Biochemist: The target is a bacterial YlxR family protein: MKGHIPERTCVGCRRKAPKGQFVRVARAPGGGVSIDPTGRSPGRGAYVCPREGCVRQARKRRALSRALRVEVDEGFYDELLRYVLRLRGPQD
The starting binder is a nanobody, numbered sequentially along its chain: QVQLQESGGGLVQAGGSLRLSCAVSGITASEYWMYWYRQAPGKQRELVAIIGFFDYTNYADSAKGRFTISRDNTKNTVYLQMDNLKPEDTAVYYCNARDSDGEYWGQGTQVTVSS

Computed backbone of the complex, before any changes:
Amino acid sequence: MKGHIPERTCVGCRRKAPKGQFVRVARAPGGGVSIDPTGRSPGRGAYVCPREGCVRQARKRRALSRALRVEVDEGFYDELLRYVLRLRGPQD
Amino acid sequence: QVQLQESGGGLVQAGGSLRLSCAVSGITASEYWMYWYRQAPGKQRELVAIIGFFDYTNYADSAKGRFTISRDNTKNTVYLQMDNLKPEDTAVYYCNARDSDGEYWGQGTQVTVSS
Repeated sequence: MKGHIPERTCVGCRRKAPKGQFVRVARAPGGGVSIDPTGRSPGRGAYVCPREGCVRQARKRRALSRALRVEVDEGFYDELLRYVLRLRGPQD
Repeated sequence: QVQLQESGGGLVQAGGSLRLSCAVSGITASEYWMYWYRQAPGKQRELVAIIGFFDYTNYADSAKGRFTISRDNTKNTVYLQMDNLKPEDTAVYYCNARDSDGEYWGQGTQVTVSS
């Protein structure tokens, strides 16, 4: 598959890009939702830009719950927000 | 040398409790997503519990309400408190650490729950 890299869509801003540009959130086969730093965790995945605005928009739209087909609580969005801020700093 | 060493497994009666420990060296446990997995005989390894960078916790459906994951940063150790144990909880329990660069596994600790 030369010249094609799998693309994904940010659940916050809906930008399409190669999947390596996003933070993957994974739902494990038996339940449990986590940030997937390696991108290799098994289960259904959702993708968000590593940017504060995209995380906040995903929270507002309940986008992770829809993408993962499970209720994603406010505590997870707080964890995800702190994670992306750690990666990029506060001047997003 | 990164090392994850589980302990606290053993034989326990149904309805009982155990606390598993995962002693972490070579990395700082609070800088990783930390997981407990288990593998029962004849089954695939399955997620049990998760603790995130900022103490967010999440559980597999089979563990909710009975198991509690926690971390003691002064001891660089992650715990799994297991209450109201059932025979189906019998498995080898593994500690796992992940970040963007890779992951590390412990060697596991056996938990056996008798009826």
Where do they meet?

Structural biologist: The binder's CDR2 lies against the target helix bearing Glu79 and the neighbouring strand around Ser34, while CDR3 reaches the loop around Ser41. These structures and outcomes are model predictions, untested by experiment.

Biochemist: Binder Gly52, in CDR2, grazes target Glu79. Does alanine in its place favour binding or disfavour it?

Structural biologist: Disfavours it, by prediction. No reliable pose emerges, leaving the cause unclear.

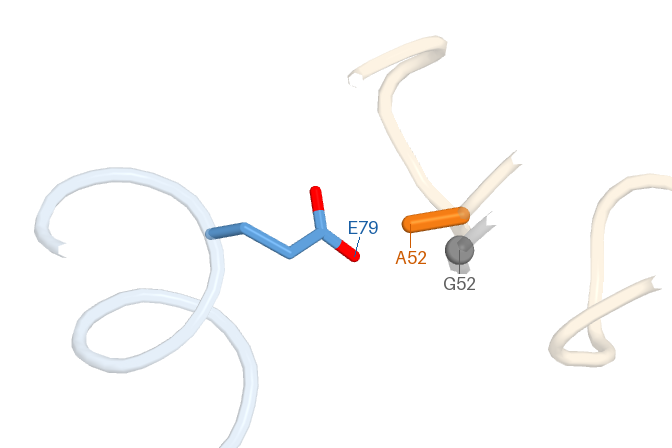
Alanine in place of Gly52 near Glu79, with old side chains gray, new ones orange and target residues blue. Here and below, any dashes link polar atoms that lie close in one sampled model; only those that persist from model to model count as bonds in the text.

Biochemist: Take leucine in place of Asp55, aspartate for Tyr56, tyrosine for Arg98 and alanine for Ser100. Tyr56 and Arg98 hydrogen-bond to target Asp73 and Ser41; Asp55 and Ser100 skim target Glu79 and Pro37. Before I order this, does it hurt?

Structural biologist: Yes, predicted binding suffers, with no dependable pose. Losing both hydrogen-bonding side chains may contribute.

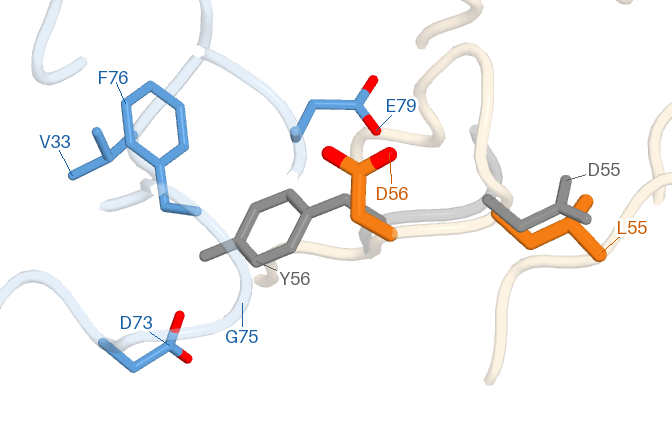
Leucine 55 and aspartate 56, overlaid on the earlier pose near target Asp73 and Glu79.

Biochemist: CDR3's Gly102 brushes target Thr38. Would glutamate there be worth keeping?

Structural biologist: No, predicted binding declines and the pose is uncertain. The loop may need glycine's flexibility.

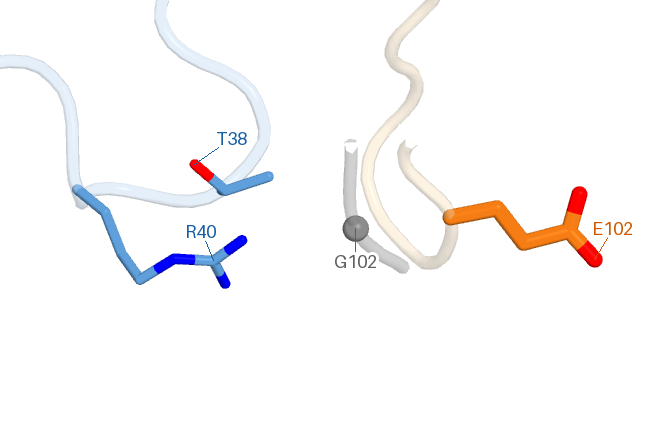
Glutamate in place of Gly102, near target Thr38 and Arg40.

Biochemist: Binder Tyr56 also rests against target Gly75, Phe76 and Glu79. Would lysine there outcompete the current lead?

Structural biologist: No, it is expected to lose, and has no convincing pose. Lysine suits the nearby acids in charge, but probably cannot replace the ring's flat packing surface.

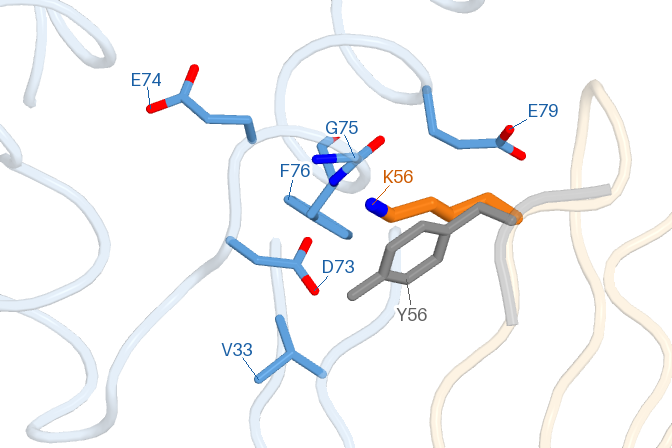
Lysine in place of Tyr56, overlaid on the earlier pose near target Asp73, Phe76 and Glu79.

Biochemist: Consider alanine in place of Gly52, aspartates for Phe54 and Asn58, and serine for Arg98. Phe54 contacts target Glu79 and Arg82; Asn58 touches target Gly32 and hydrogen-bonds to Val33's backbone. Which binds tighter, this or the current lead?

Structural biologist: The lead, as modelled; this design finds no trustworthy pose. Aspartate beside target Glu79 could be repelled, but no edit can be singled out.

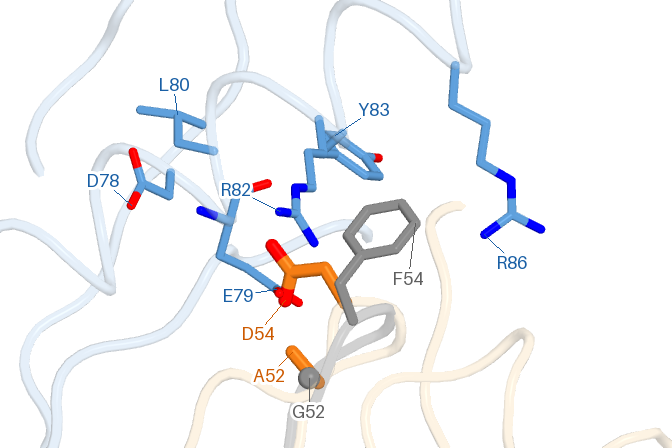
Alanine 52 and aspartate 54, overlaid on the earlier pose near target Glu79 and Arg82.

Biochemist: CDR3's Ser100 only skims target Pro37. Does threonine in its place favour binding?

Structural biologist: It is predicted to disfavour it. The pose is unreliable, and so light a contact doesn't explain why.

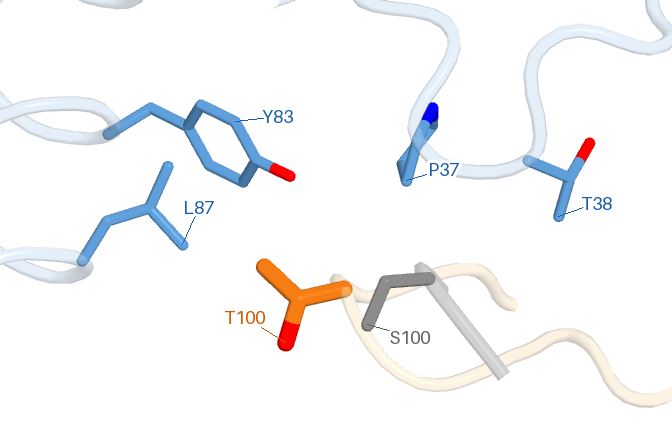
Threonine in place of Ser100, near target Pro37 and Leu87.

Biochemist: CDR1's Trp33 sits against target Ser34, Ile35 and Glu79. Before I order phenylalanine in its place, does it hurt?

Structural biologist: No, it actually helps predicted binding, and this becomes the current lead. The smaller ring keeps target Ile35 and trades the polar partners for Pro37 and Tyr83, probably a better hydrophobic fit.

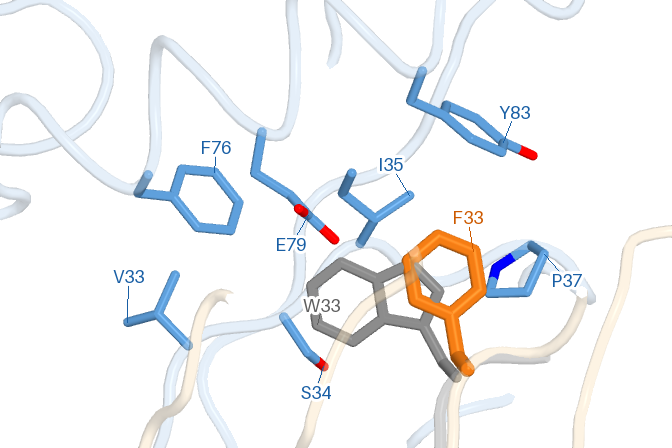
Phenylalanine in place of Trp33, beside target Ile35, Pro37 and Tyr83.

Biochemist: CDR2's Phe53 touches target Tyr83 and Arg86, and its backbone hydrogen-bonds to Glu79. Would leucine there be worth keeping?

Structural biologist: Yes, predicted binding improves greatly, making this the current lead. Leucine gives up target Arg86 but keeps the rest. Binder Phe54 now reaches target Tyr83, and binder Tyr56 adds a backbone hydrogen bond to target Glu79. Less bulk may let the loop settle against the helix.

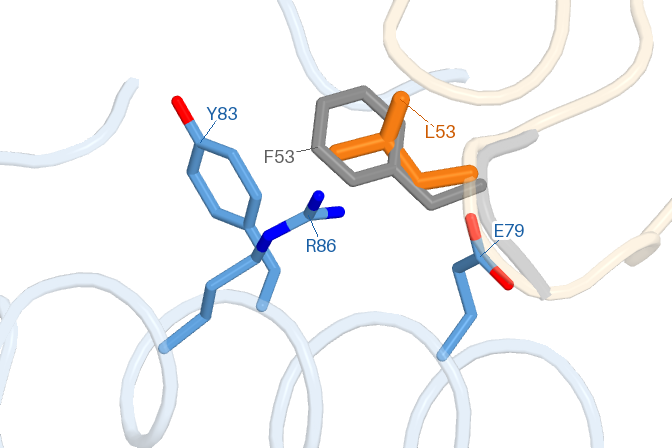
Leucine in place of Phe53, beside target Glu79, Tyr83 and Arg86.

Biochemist: Take tyrosine in place of Phe33, phenylalanine for Leu53, serine for Tyr56 and leucine for Arg98, which now also touches target Thr38. Would that outcompete the current lead?

Structural biologist: No, it is expected to lose badly, with no credible pose. Disturbing contacts from all three CDRs at once is probably too much.

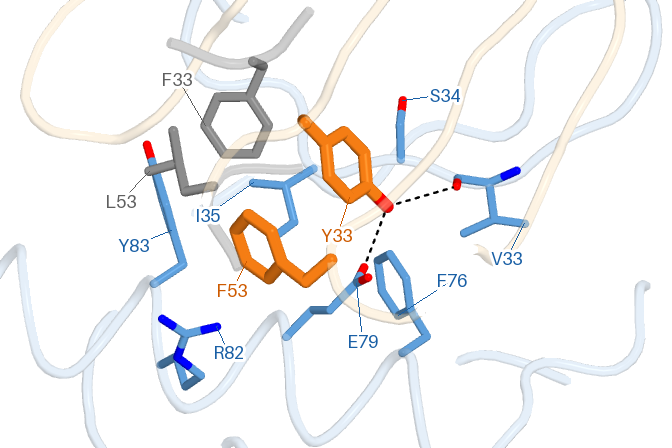
Tyrosine 33 and phenylalanine 53, near target Ile35, Glu79 and Tyr83.

Biochemist: Compare the current lead with tryptophan in place of Phe33, tyrosine for Leu53, serine for Asp99 and aspartate for Glu103. Asp99 grazes target Pro37 and Thr38; Glu103 has no steady partner. Which binds tighter?

Structural biologist: The lead, by a wide predicted margin. Tryptophan loses target Pro37 and Tyr83. Despite some new contacts, binder Leu47 leaves target Ala28, and binder Asn58 leaves the strand. The larger rings may displace the binder, though neither is isolated here.

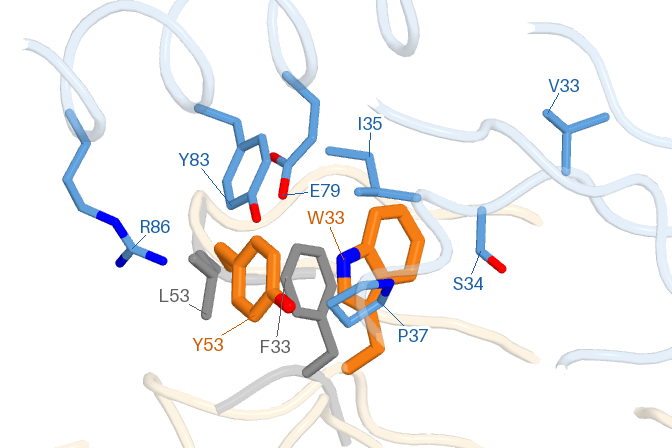
Tryptophan 33 and tyrosine 53, near target Ile35, Glu79 and Tyr83.

Biochemist: Does proline in place of Arg98, the partner of target Thr38 and Ser41, favour binding?

Structural biologist: It strongly disfavours predicted binding. Proline only brushes target Ser41, the pose shifts, and binder Phe33 slips off target Pro37 and Tyr83. Arginine's long, hydrogen-bonding side chain probably steadies the arrangement.

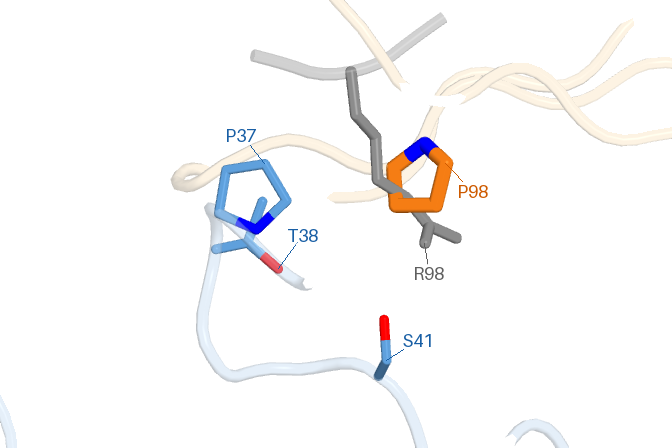
Proline in place of Arg98, near target Pro37, Thr38 and Ser41.

Biochemist: Take methionine in place of Phe33, arginine for Gly52, tryptophan for Arg98 and tyrosine for Gly102. Both glycines lie just within reach of the target. Before I order it, does it hurt?

Structural biologist: Yes, predicted binding suffers severely, and no pose is convincing. Crowding at the glycines and lost contacts at 33 and 98 are all possible causes.

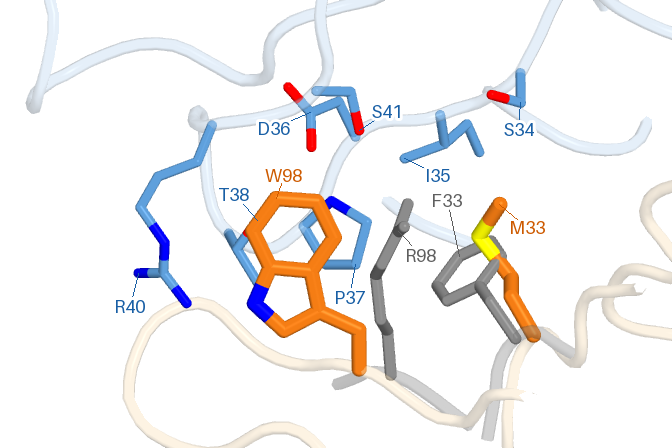
Methionine 33 and tryptophan 98, overlaid on the earlier pose near target Ile35, Pro37 and Ser41.

Biochemist: Binder Asp99 has only that faint contact with target Pro37 and Thr38. Would threonine there be worth keeping?

Structural biologist: No, predicted binding declines sharply. Binder Asp55 gains a salt bridge to target Arg82, but binder Phe33 loses target Pro37 and Tyr83, and binder Tyr56 loses its backbone bond to target Glu79. Asp99 may matter indirectly, by shaping CDR3.

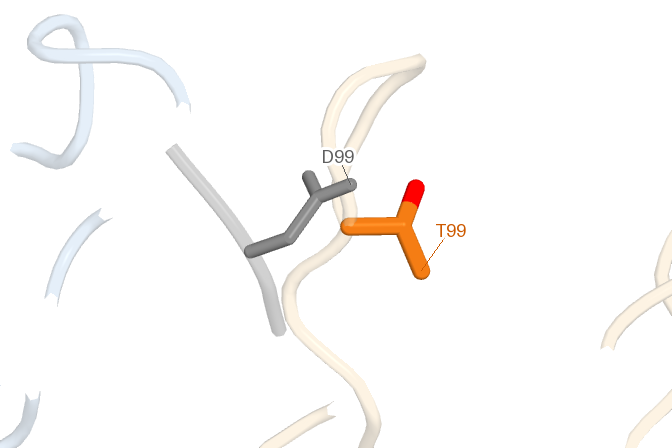
Threonine in place of Asp99, with the old binder overlaid on the new pose.

Biochemist: Would isoleucine in place of Phe33, lysines for Leu53 and Tyr56, and leucine for Gly102 outcompete the current lead? The first three all press against the target's helix.

Structural biologist: No, it is expected to lose heavily, lacking a reliable pose. Lysines seem poor substitutes for hydrophobic packing, though the four edits are inseparable.

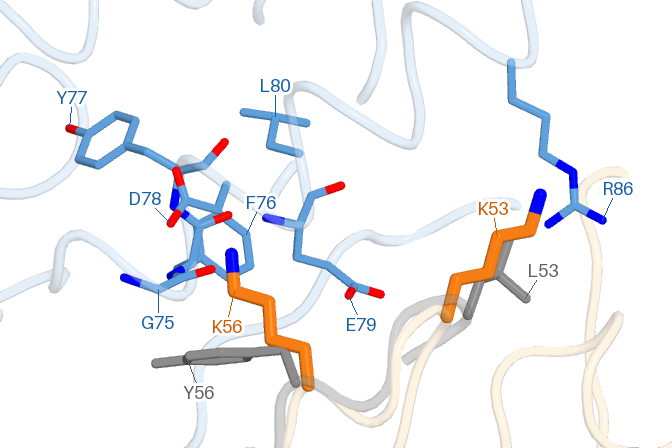
Lysines 53 and 56, overlaid on the earlier pose near target Phe76, Glu79 and Arg86.

Biochemist: CDR1's Glu31 grazes target Arg86. Which binds tighter, aspartate there or the current lead?

Structural biologist: Neither; the predictions look equivalent, so the lead stays. Aspartate forms a salt bridge with target Arg86, but water may compete for such a peripheral pairing.

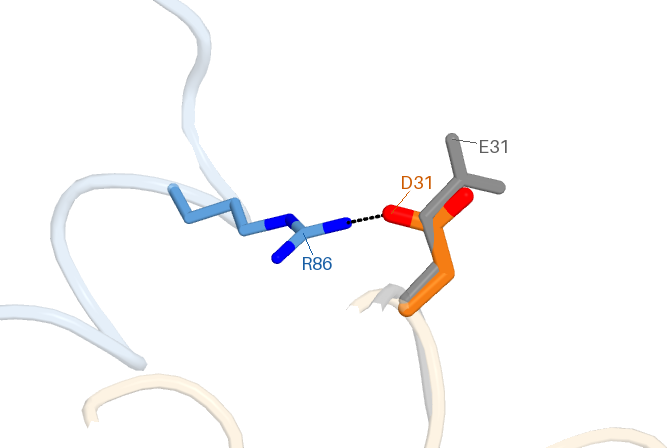
Aspartate in place of Glu31, beside target Arg86.

Biochemist: Does histidine in place of Arg98, with its hydrogen bond to target Ser41, favour binding?

Structural biologist: It markedly disfavours predicted binding. Histidine lies against target Pro37 and Thr38 but lacks that bond, and binder Asn58 loses target Val33. Packing apparently cannot replace arginine's reach.

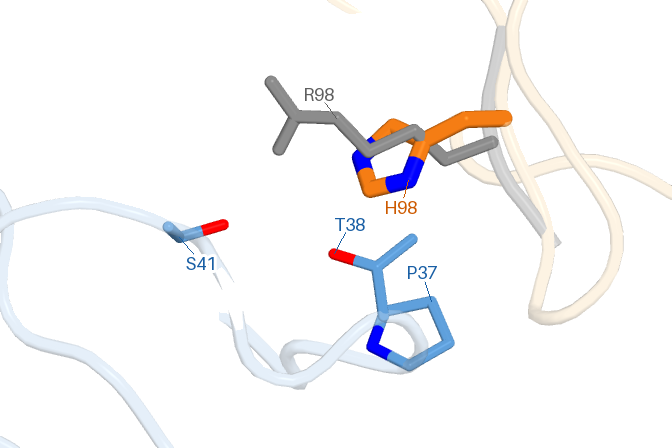
Histidine in place of Arg98, near target Pro37, Thr38 and Ser41.

Biochemist: Take aspartate in place of Glu31, alanine for Gly52, glycine for Asp55 and arginine for Ser100. The old residues skim target Arg86, Glu79, Glu79 and Pro37, respectively. Before I order it, does it hurt?

Structural biologist: No, it helps predicted binding and becomes the current lead. Binder Ala52 packs against target Glu79, binder Gly55's backbone hydrogen-bonds to it, and binder Arg100 reaches target Leu87. Binder Asp31 merely grazes target Arg86. Glycine may remove charge repulsion and let the turn accommodate alanine, which alone is unfavourable in the starting design. No single edit can take the credit.

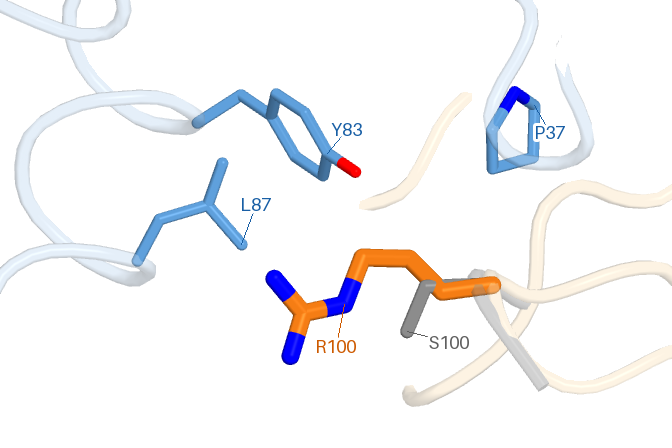
Arginine in place of Ser100, near target Pro37, Tyr83 and Leu87.

Biochemist: CDR2's Ile50 rests on target Ser34. Would phenylalanine there be worth keeping?

Structural biologist: Not especially; predicted binding barely changes, so the lead stays. The ring adds target Ile35 and binder Arg98 gains a salt bridge to target Asp36, but binder Phe54 loses target Tyr83. Gains and losses may cancel.

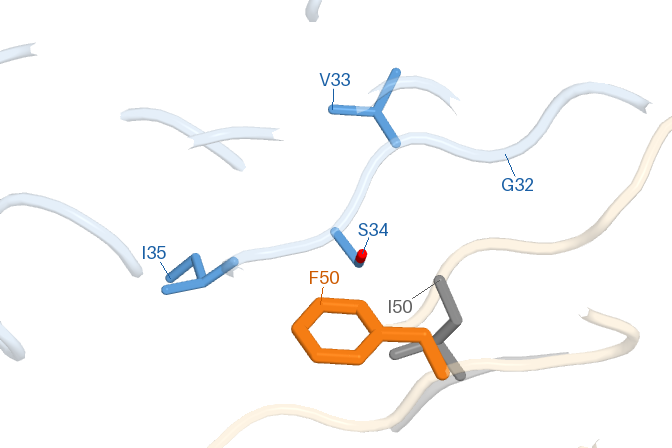
Phenylalanine in place of Ile50, beside target Ser34 and Ile35.

Biochemist: Which design is best overall?

Structural biologist: The one carrying Asp31, Phe33, Ala52, Leu53, Gly55 and Arg100. It has a confidently modelled interface and far better predicted binding than the start: QVQLQESGGGLVQAGGSLRLSCAVSGITASDYFMYWYRQAPGKQRELVAIIALFGYTNYADSAKGRFTISRDNTKNTVYLQMDNLKPEDTAVYYCNARDRDGEYWGQGTQVTVSS

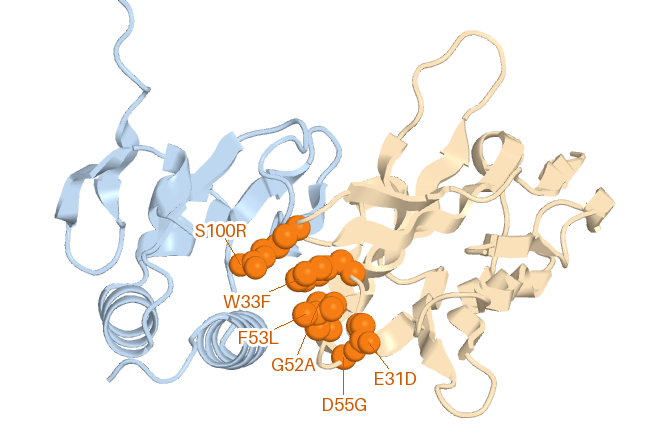
The final complex, with the target pale blue, the binder pale orange and edited side chains as orange spheres.

Biochemist: What does this target want from a binder?

Structural biologist: The predictions favour a CDR2 whose backbone, from 53 to 56, hydrogen-bonds to target Glu79. Around that, they favour moderately sized hydrophobic groups: binder Phe33 against target Ile35, Pro37 and Tyr83, and binder Leu53 against the same tyrosine. Binder Phe54 and Tyr56 lay rings along the helix, Asn58 holds the strand, and Arg98 reaches target Ser41. Alanine at 52, glycine at 55 and arginine at 100 are supported only as a group, alongside Asp31.

They disfavour bulkier rings at binder positions 33 and 53, lysine at 56, and replacing Arg98. Even the lightly touching Asp99 and Gly102 seem best left alone, and an extra salt bridge does not guarantee better predicted binding.